The target, the plasmid stabilization system protein ParE from Hyphomicrobiales: MTKFTPTAAAFIRKERSYLIGNSRAAARRFVEDIGSVVRMLNEYPQAGAELDLLKGTPLQGVRRWVKGNYTFDYELDAEGEAVVILVRHHAQDDPFLTYEPDDNEDCDP

The starting binder, an antibody Fv: VH: QVQLQQSGAELVRPGTSVKVSCKASGYTFTDHDMEWIKQRPGQGLEWIGVISPLLGLANYNEKFRVKATLTADKSSSTAYMQLSSLTSDDSAVYFCAREDADYWGQGTLVTVSA VL: DIVMTQAAPSVPVTPGESVSISCRSSKSLDNGDGSHSLFWFLQRPGQSPQVLIYRASIRFSGVPDRFSGSGSGTAFTLRISRVEAEDVGVYYCMQNLHAPLTFGSGTRLEIK

Computed backbone of the complex, before any changes:
């Protein structure tokens, strides 16, 4: 069963609150799109493309799926099930484009 | 035949809490959000908020953000609304309604009486 | 918040006649594509509200064709032709463009 990290869930809550305040129709589409992605990832967790730019980093194996105006980045857990780690709107910057891998989190600049 | 069956009338004292249930049938519960609406006797309709059963996420009218808590249980196809710190102003009929208010529950009368 | 105004608190009507009920919004209800997020409901005595019209002009399934909605922007009208006794109740407009959803104060249809 597809899961969402606290970070991904927080984005979904914030985005839905924004959409409801601006367009109930867009908010409904957003919920439908998330539902579609969850159903797809439950059946085909390996369908998303692996992100080449993360190869050789601690984030290697992160996969990407696009639905509507949103990108869903996820990884597979030990059971092979999808765990969505990031959801973003296409108008927002891709955080992985500025990712600088670090071997030790305690030394993070 | 979409049906929304709400729990029965409640008579409660000020300062307590109450939890109203809304059991959905006739459709896939997670396919539609659920609205909650307040109607005071002889008065109009106020939107309390919406719960997405699929996402487990609620959004509230700011007026009710502290008063109401919306939840959903996928396994029983049931939405819940809890009202806290009840006062006489909370005495009303409360409705659940499927997304876009196309189907409504029968309403739950909540009476807050000293 | 979008304020929905129904100026008439009641409208008397003789059975068989036609009546119009007005609703205004404080902001345009156009979704940006010409569709309008305006709904009409009827609440009969002792019952839950039931939807009559959505998108300002589209009848909900099972609603008789003597109910019709019109309007655009900020001004909307529900027309009831050949009023019947079962049409008695309170009519509400509602906007579903922006949260919070907001309702008009209602217009009571009274026979005679």
């Amino acid at each position: 069963m597809t899961k969402f990290t606290p970070t991904a869930a927080a984005f979904i809550r914030k985005e839905r609150s924004y959409l409801i305040g601006n367009s109930r129709a867009a908010a409904r589409r957003f919920v439908e799109d998330i539902g579609s992605v969850v159903r797809m990832l439950n059946e085909y967790p390996q369908a998303g493309a692996e992100l080449d730019l993360l190869k050789g980093t601690p984030l290697q194996g992160v996969r990407r799926w696009v639905k509507g105006n949103y990108t869903f980045d996820y990884e597979l857990d030990a059971e092979g099930e999808a765990v969505v780690i990031l959801v973003r709107h296409h108008a927002q910057d891709d955080p992985f484009l500025t990712y600088e891998p670090d071997d030790n989190e305690d030394c993070d600049p | 035949q979409v049906q929304l069956q709400q729990s029965g009338a409640e008579l409660v004292r000020p300062g307590t809490s109450v939890k109203v249930s809304c059991k959905a049938s006739g459709y896939t519960f997670t396919d539609h959000d659920m609205e909650w609406i307040k109607q005071r006797p002889g008065q109009g309709l106020e939107w309390i908020g919406v719960i997405s059963p699929l996402l487990g996420l609620a959004n509230y009218n700011e007026k009710f953000r502290v008063k109401a808590t919306l939840t959903a249980d996928k396994s029983s196809s049931t939405a819940y609304m809890q009202l806290s710190s009840l006062t006489s102003d909370d005495s009303a009929v409360y409705f659940c309604a499927r997304e876009d208010a196309d189907y409504w529950g029968q309403g739950t009368l909540v009476t807050v009486s000293a | 918040d979008i304020v929905m105004t129904q100026a008439a608190p009641s409208v008397p009507v003789t059975p068989g006649e036609s009546v119009s009920i007005s609703c205004r919004s404080s902001k345009s209800l156009d979704n940006g594509d010409g569709s309008h997020s305006l709904f009409w409901f009827l609440q009969r005595p002792g019952q839950s509200p039931q939807v009559l019209i959505y998108r300002a002009s589209i009848r909900f399934s099972g609603v008789p064709d003597r109910f019709s909605g019109s309007g655009s922007g900020t001004a909307f009208t529900l027309r009831i032709s050949r009023v019947e006794a079962e049409d008695v109740g309170v009519y509400y407009c509602m906007q579903n463009l922006h949260a919070p959803l907001t309702f008009g104060s209602g217009t009571r249809l009274e026979i005679k």

The site is a mostly helical face of ParE. It offers positive charges (Arg13, Arg16, Arg24 and Arg28), a hydrophobic patch (Ile12, Val31 and Ile34, beside Gly35) and a helix end running from Ile20 to Asn22. Binder residues are marked heavy or light, and numbering runs sequentially along each chain instead of following an antibody scheme. Every structure and outcome here is computed, with nothing measured in the lab. Each variant is built on and compared with the baseline, the best design so far.

What happens with heavy p.Glu99Lys, in CDR-H3?

Prediction: The variant ranks far worse. Heavy Glu99 lies against target Arg28 and forms a salt bridge with it, whereas the lysine variant has no reliable pose. Placing a positive charge opposite an arginine probably turns attraction into repulsion.

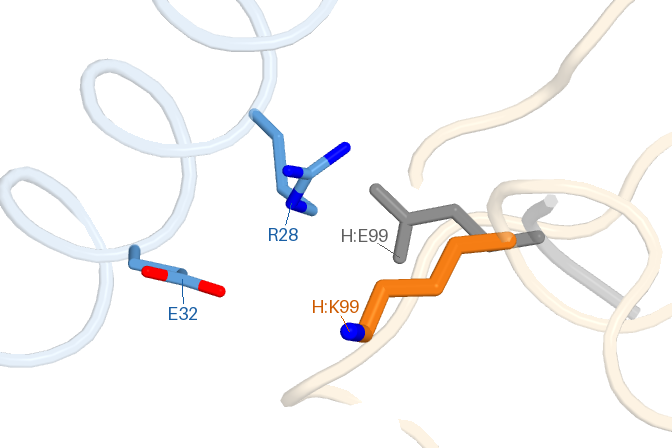
Heavy p.Glu99Lys, with the old side chain in gray, the new one in orange, and target Arg28 and Glu32 in blue. Dashes in these pictures mark polar contacts in a single prediction; some don't hold up in repeat predictions, and the text doesn't count them.

How does light p.His98Tyr, in CDR-L3, fare?

Prediction: The modelled interaction gets weaker. The histidine rests on target Gly21 and Asn22 and hydrogen-bonds to the Asn22 backbone. With tyrosine, the binder's placement is uncertain. The larger rigid ring may fit this helix end poorly.

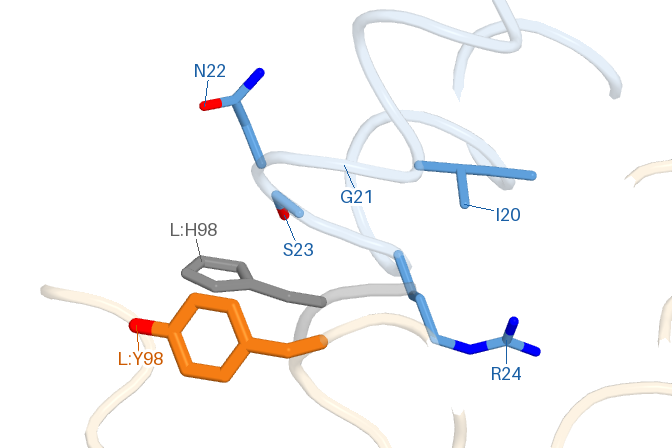
Light p.His98Tyr beside target Gly21, Asn22 and Ser23.

What about pairing heavy p.Leu55Phe in CDR-H2 with light p.Ala99Arg in CDR-L3?

Prediction: Computed affinity falls sharply. In the baseline, heavy Leu55 nestles against target Ile12 and Ile34, while light Ala99 touches target Ile20 and shares a backbone hydrogen bond with it. The variant cannot be placed with confidence. Both replacements add bulk, so crowding at either position is plausible.

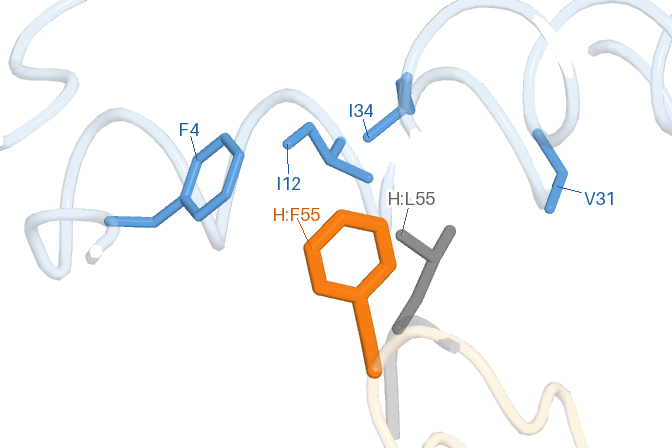
Heavy p.Leu55Phe with target Phe4, Ile12, Val31 and Ile34.

What comes of heavy p.Asp33Asn in CDR-H1 together with heavy p.Asn59Ser in CDR-H2?

Prediction: This pair ranks far worse. Heavy Asp33 makes a salt bridge to target Arg16, and heavy Asn59 hydrogen-bonds to target Arg16 and Ser17 while leaning on Ile20. No dependable structure emerges for the variant. One replacement removes a charge and the other shortens a polar side chain, so target Arg16 may lose two partners at once.

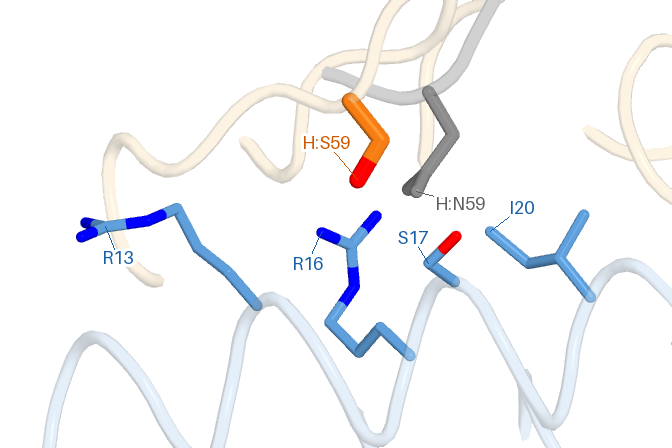
Heavy p.Asn59Ser near target Arg16, Ser17 and Ile20.

How do heavy p.Leu55Gln and light p.Leu97Met, in CDR-L3, do together?

Prediction: The modelled interaction becomes much weaker. Heavy Leu55 sits on target Ile12 and Ile34, and light Leu97 bonds to target Arg24 backbone to backbone. The new contacts are too uncertain to read. Polar glutamine would seem a poor match for two isoleucines, but its effect cannot be separated from the methionine's.

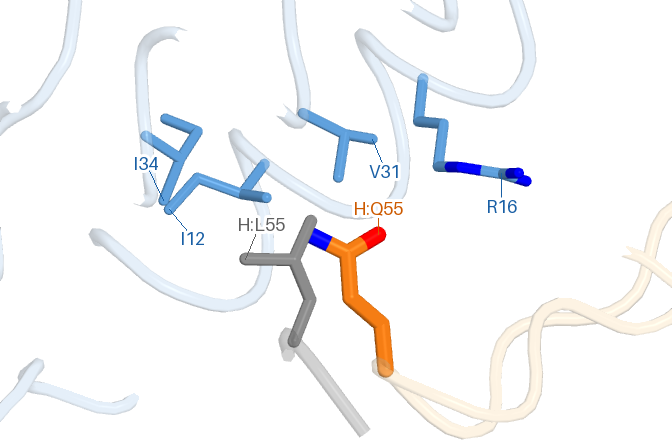
Heavy p.Leu55Gln with target Ile12, Val31 and Ile34.

What follows from heavy p.Ser52Gly in CDR-H2 plus heavy p.Asp100Ile in CDR-H3?

Prediction: There is a large fall in predicted affinity. Heavy Ser52 only grazes target Arg16 and Val31, while heavy Asp100 forms a salt bridge with target Arg28. The variant finds no clear docking position. Isoleucine cannot keep that charge pair, and glycine may loosen its loop, so either could contribute.

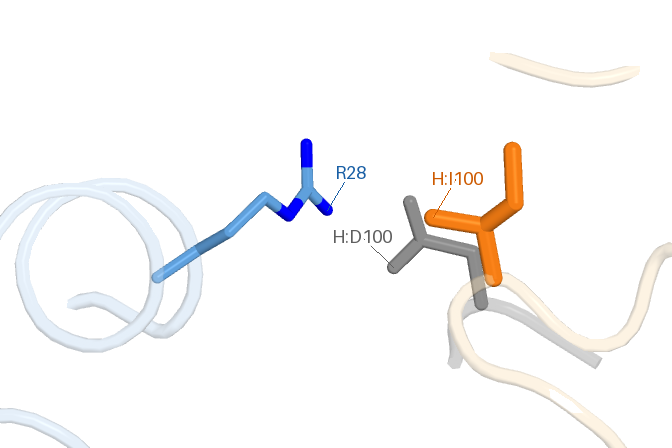
Heavy p.Asp100Ile, laid onto the earlier design's pose, beside target Arg28.

Where does heavy p.Glu35Tyr, in CDR-H1, land?

Prediction: It ranks far worse than the baseline. The glutamate pairs with the charge of target Arg24, and the tyrosine variant yields no trustworthy pose. A bulky neutral ring gives up the salt bridge and may also crowd the arginine.

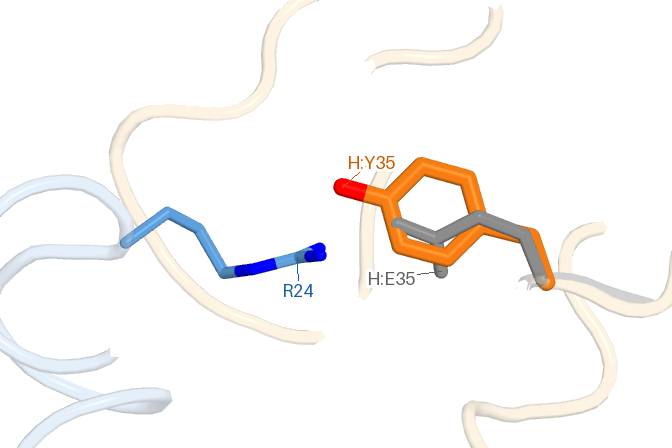
Heavy p.Glu35Tyr, laid onto the earlier design's pose, beside target Arg24.

What do light p.Leu97Glu and light p.Leu101Glu do in CDR-L3?

Prediction: Expected affinity falls. Both leucines meet target Arg24, light Leu97 through its backbone and light Leu101 by packing. With two glutamates, the arrangement of the complex is unresolved. Acids near an arginine sound attractive, but these may sacrifice nonpolar packing or put too much negative charge near heavy Glu35.

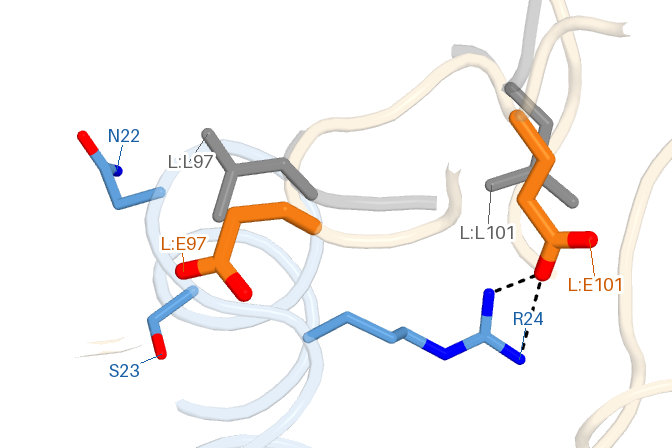
Light p.Leu97Glu and p.Leu101Glu with target Asn22, Ser23 and Arg24.

What is the effect of light p.Asn96Ser, in CDR-L3?

Prediction: The variant ranks better and becomes the baseline. The asparagine hydrogen-bonds to target Arg24 and presses against it, whereas serine only brushes it. Elsewhere, heavy Asp100 gains a salt bridge to target Arg24, and heavy Leu57 gains packing against target Arg16. The smaller side chain may give Arg24 room to reach a charged partner.

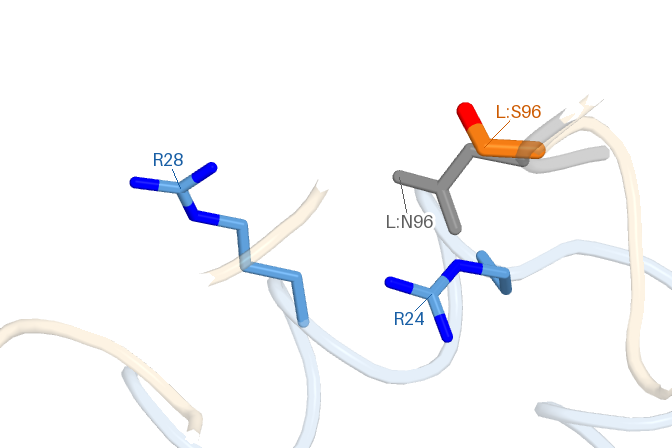
Light p.Asn96Ser near target Arg24 and Arg28.

How does the design respond to heavy p.Asp31Glu in CDR-H1 with heavy p.Val50Pro in CDR-H2?

Prediction: The modelled interaction weakens greatly. Heavy position 31 has no lasting target contact either way, and heavy position 50 just skims target Arg16 and Ile20 in both forms. Heavy Leu57 loses its packing against target Arg16, while light His98 regains a hydrogen bond to the target Asn22 backbone. These shifts do not explain so large a loss, though proline might strain the binder's backbone.

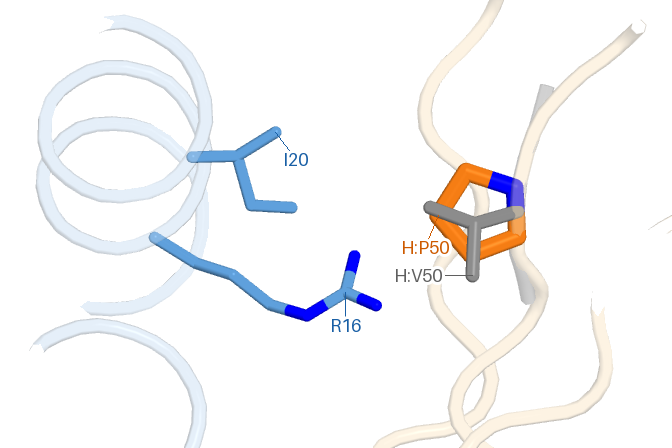
Heavy p.Val50Pro with target Arg16 and Ile20.

What does heavy p.Leu54Phe, in CDR-H2, do?

Prediction: Computed affinity stays about the same, and the baseline is kept. Leucine contacts target Val31 and Gly35, while phenylalanine contacts Ile34 and Gly35. This looks like an even trade of hydrophobic contacts.

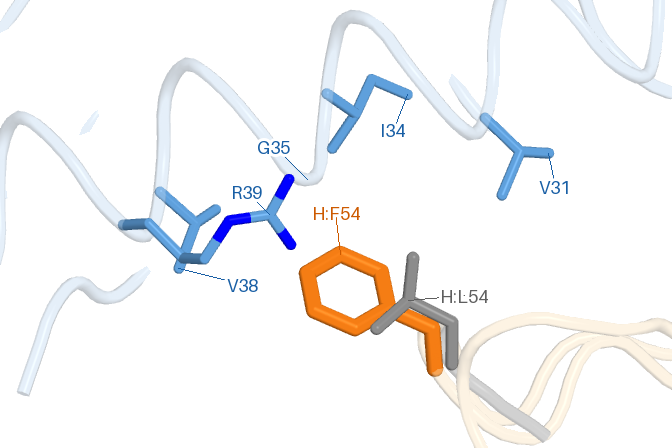
Heavy p.Leu54Phe beside target Val31, Ile34 and Gly35.

What about heavy p.Asn59Gly?

Prediction: The design ranks far worse. Glycine has no side chain to reproduce the asparagine's hydrogen bonds to target Arg16 and Ser17 or its packing against Ile20, and the pose becomes uncertain. This single replacement suggests that heavy Asn59 matters in its own right.

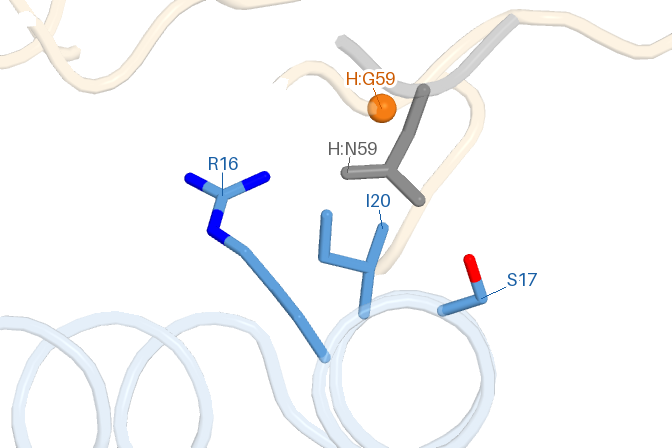
Heavy p.Asn59Gly with target Arg16, Ser17 and Ile20.

How does heavy p.Asp100Arg compare?

Prediction: Expected affinity drops steeply. In this baseline the aspartate forms a salt bridge with target Arg24. The arginine variant has no well-defined placement, probably because like charges now face each other.

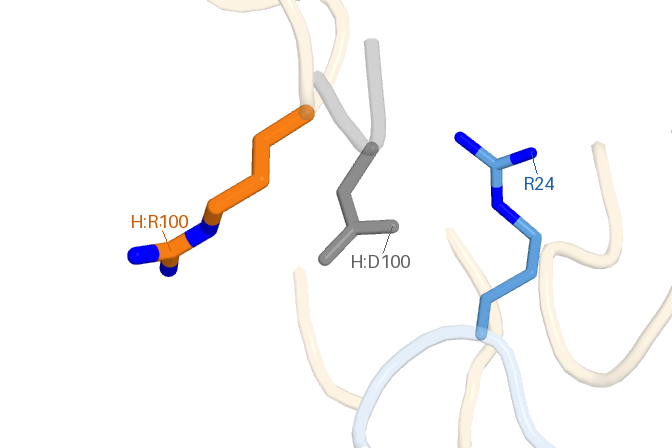
Heavy p.Asp100Arg beside target Arg24.

What happens with light p.His98Arg?

Prediction: The modelled interaction gets stronger, so light Arg98 joins light Ser96 in the baseline. Old and new side chains both rest on target Gly21 and Asn22, so the contacts do not explain the gain. Perhaps a flexible, positive side chain suits this helix end better than the ring of histidine or tyrosine.

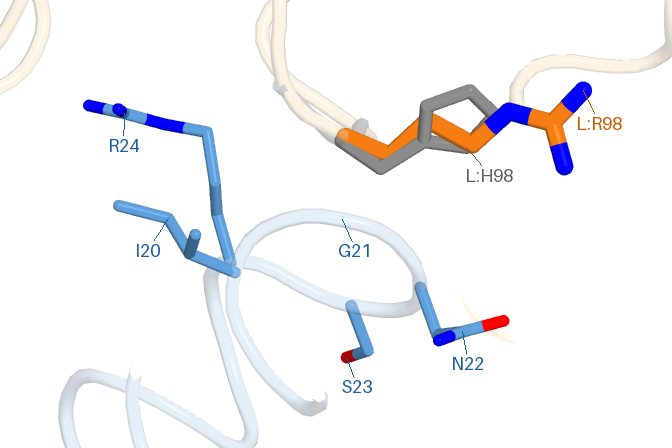
Light p.His98Arg near target Gly21, Asn22 and Ser23.

What comes of combining heavy p.Leu55Ile with light p.Leu97Trp?

Prediction: The combination ranks far worse. Heavy position 55 keeps the baseline's contacts with target Val31 and Ile34, and light position 97 keeps its backbone bond to target Arg24. Light Ser96 loses a backbone hydrogen bond to target Arg24, while heavy Leu57 gains one to target Arg16. That exchange hardly accounts for the drop, which could reflect isoleucine's branching, tryptophan's bulk or both.

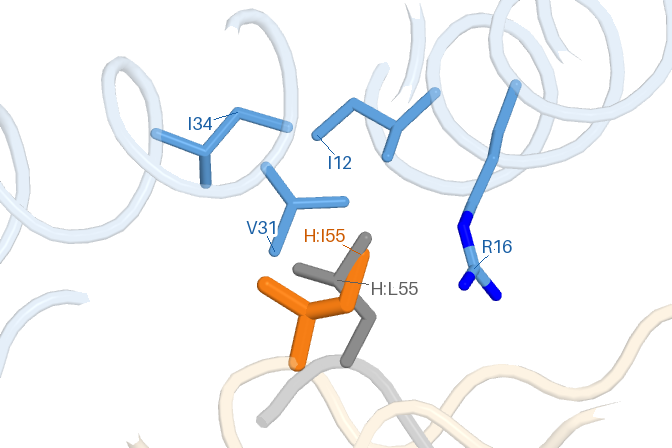
Heavy p.Leu55Ile with target Ile12, Val31 and Ile34.

How does heavy p.Ser52Asn fare alongside heavy p.Leu54Phe?

Prediction: Computed affinity rises, and both replacements are kept. Where serine makes only glancing contact, heavy Asn52 packs against target Val31. Heavy position 54 moves from target Val31 to Gly35. Phenylalanine alone makes little difference on an earlier baseline, which hints that the asparagine helps, possibly by covering Val31 as the ring shifts away. No variant tests the asparagine alone.

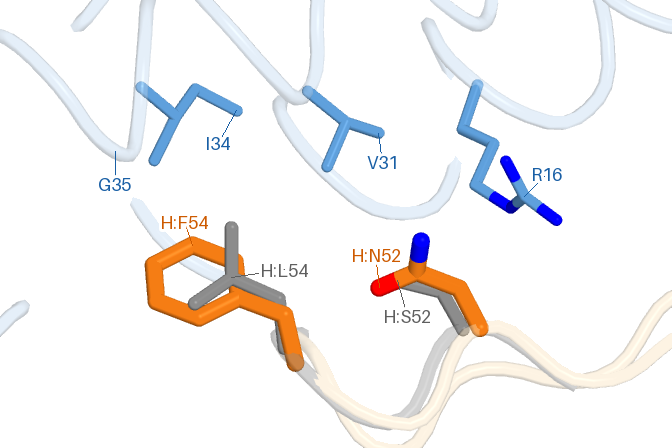
Heavy p.Leu54Phe and p.Ser52Asn with target Arg16, Val31, Ile34 and Gly35.

The best design overall carries heavy p.Ser52Asn and p.Leu54Phe with light p.Asn96Ser and p.His98Arg. It ranks far better than the start, and its interface is predicted with confidence.

Its sequence: VH: QVQLQQSGAELVRPGTSVKVSCKASGYTFTDHDMEWIKQRPGQGLEWIGVINPFLGLANYNEKFRVKATLTADKSSSTAYMQLSSLTSDDSAVYFCAREDADYWGQGTLVTVSA VL: DIVMTQAAPSVPVTPGESVSISCRSSKSLDNGDGSHSLFWFLQRPGQSPQVLIYRASIRFSGVPDRFSGSGSGTAFTLRISRVEAEDVGVYYCMQSLRAPLTFGSGTRLEIK

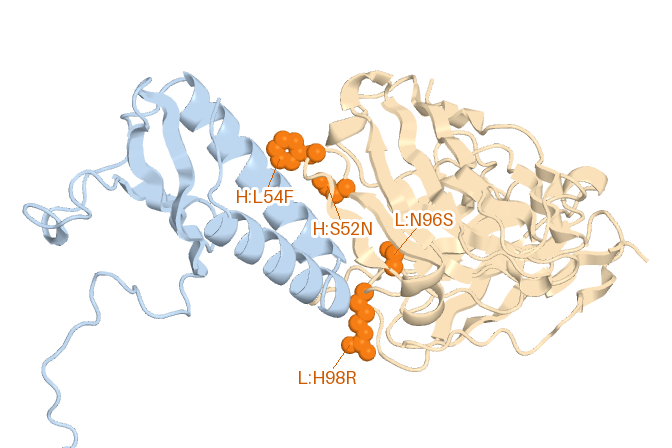
The whole final complex, with the target in pale blue, the binder in pale orange and the side chains that differ from the start as orange spheres.

Against this face of ParE, the predictions favor well-placed acids opposite the arginines: heavy Asp33 for target Arg16, heavy Glu35 for target Arg24, heavy Glu99 for target Arg28, and heavy Asp100 for both Arg24 and Arg28. Heavy position 59 is best left as a hydrogen-bonding asparagine that reaches target Arg16 and Ser17. Heavy Asn52, Phe54 and Leu55 cover the patch at target Val31, Ile34 and Gly35, while heavy Leu57 supplies nonpolar packing against target Arg13 and Arg16.

On the light chain, the predictions favor a small serine at 96 beside target Arg24 and an arginine at 98 over target Gly21 and Asn22. Light Leu97 and Ala99 provide backbone hydrogen bonds, and light Leu101 gives target Arg24 a nonpolar surface to rest on.

The clearest things to avoid are positive charges at heavy 99 or 100, tyrosine at heavy 35 or light 98, and glycine at heavy 59. Proline at heavy 50 and replacements at heavy 33 and 55 or light 97, 99 and 101 also call for caution, although each appears only in a pair, so its own cost is unknown.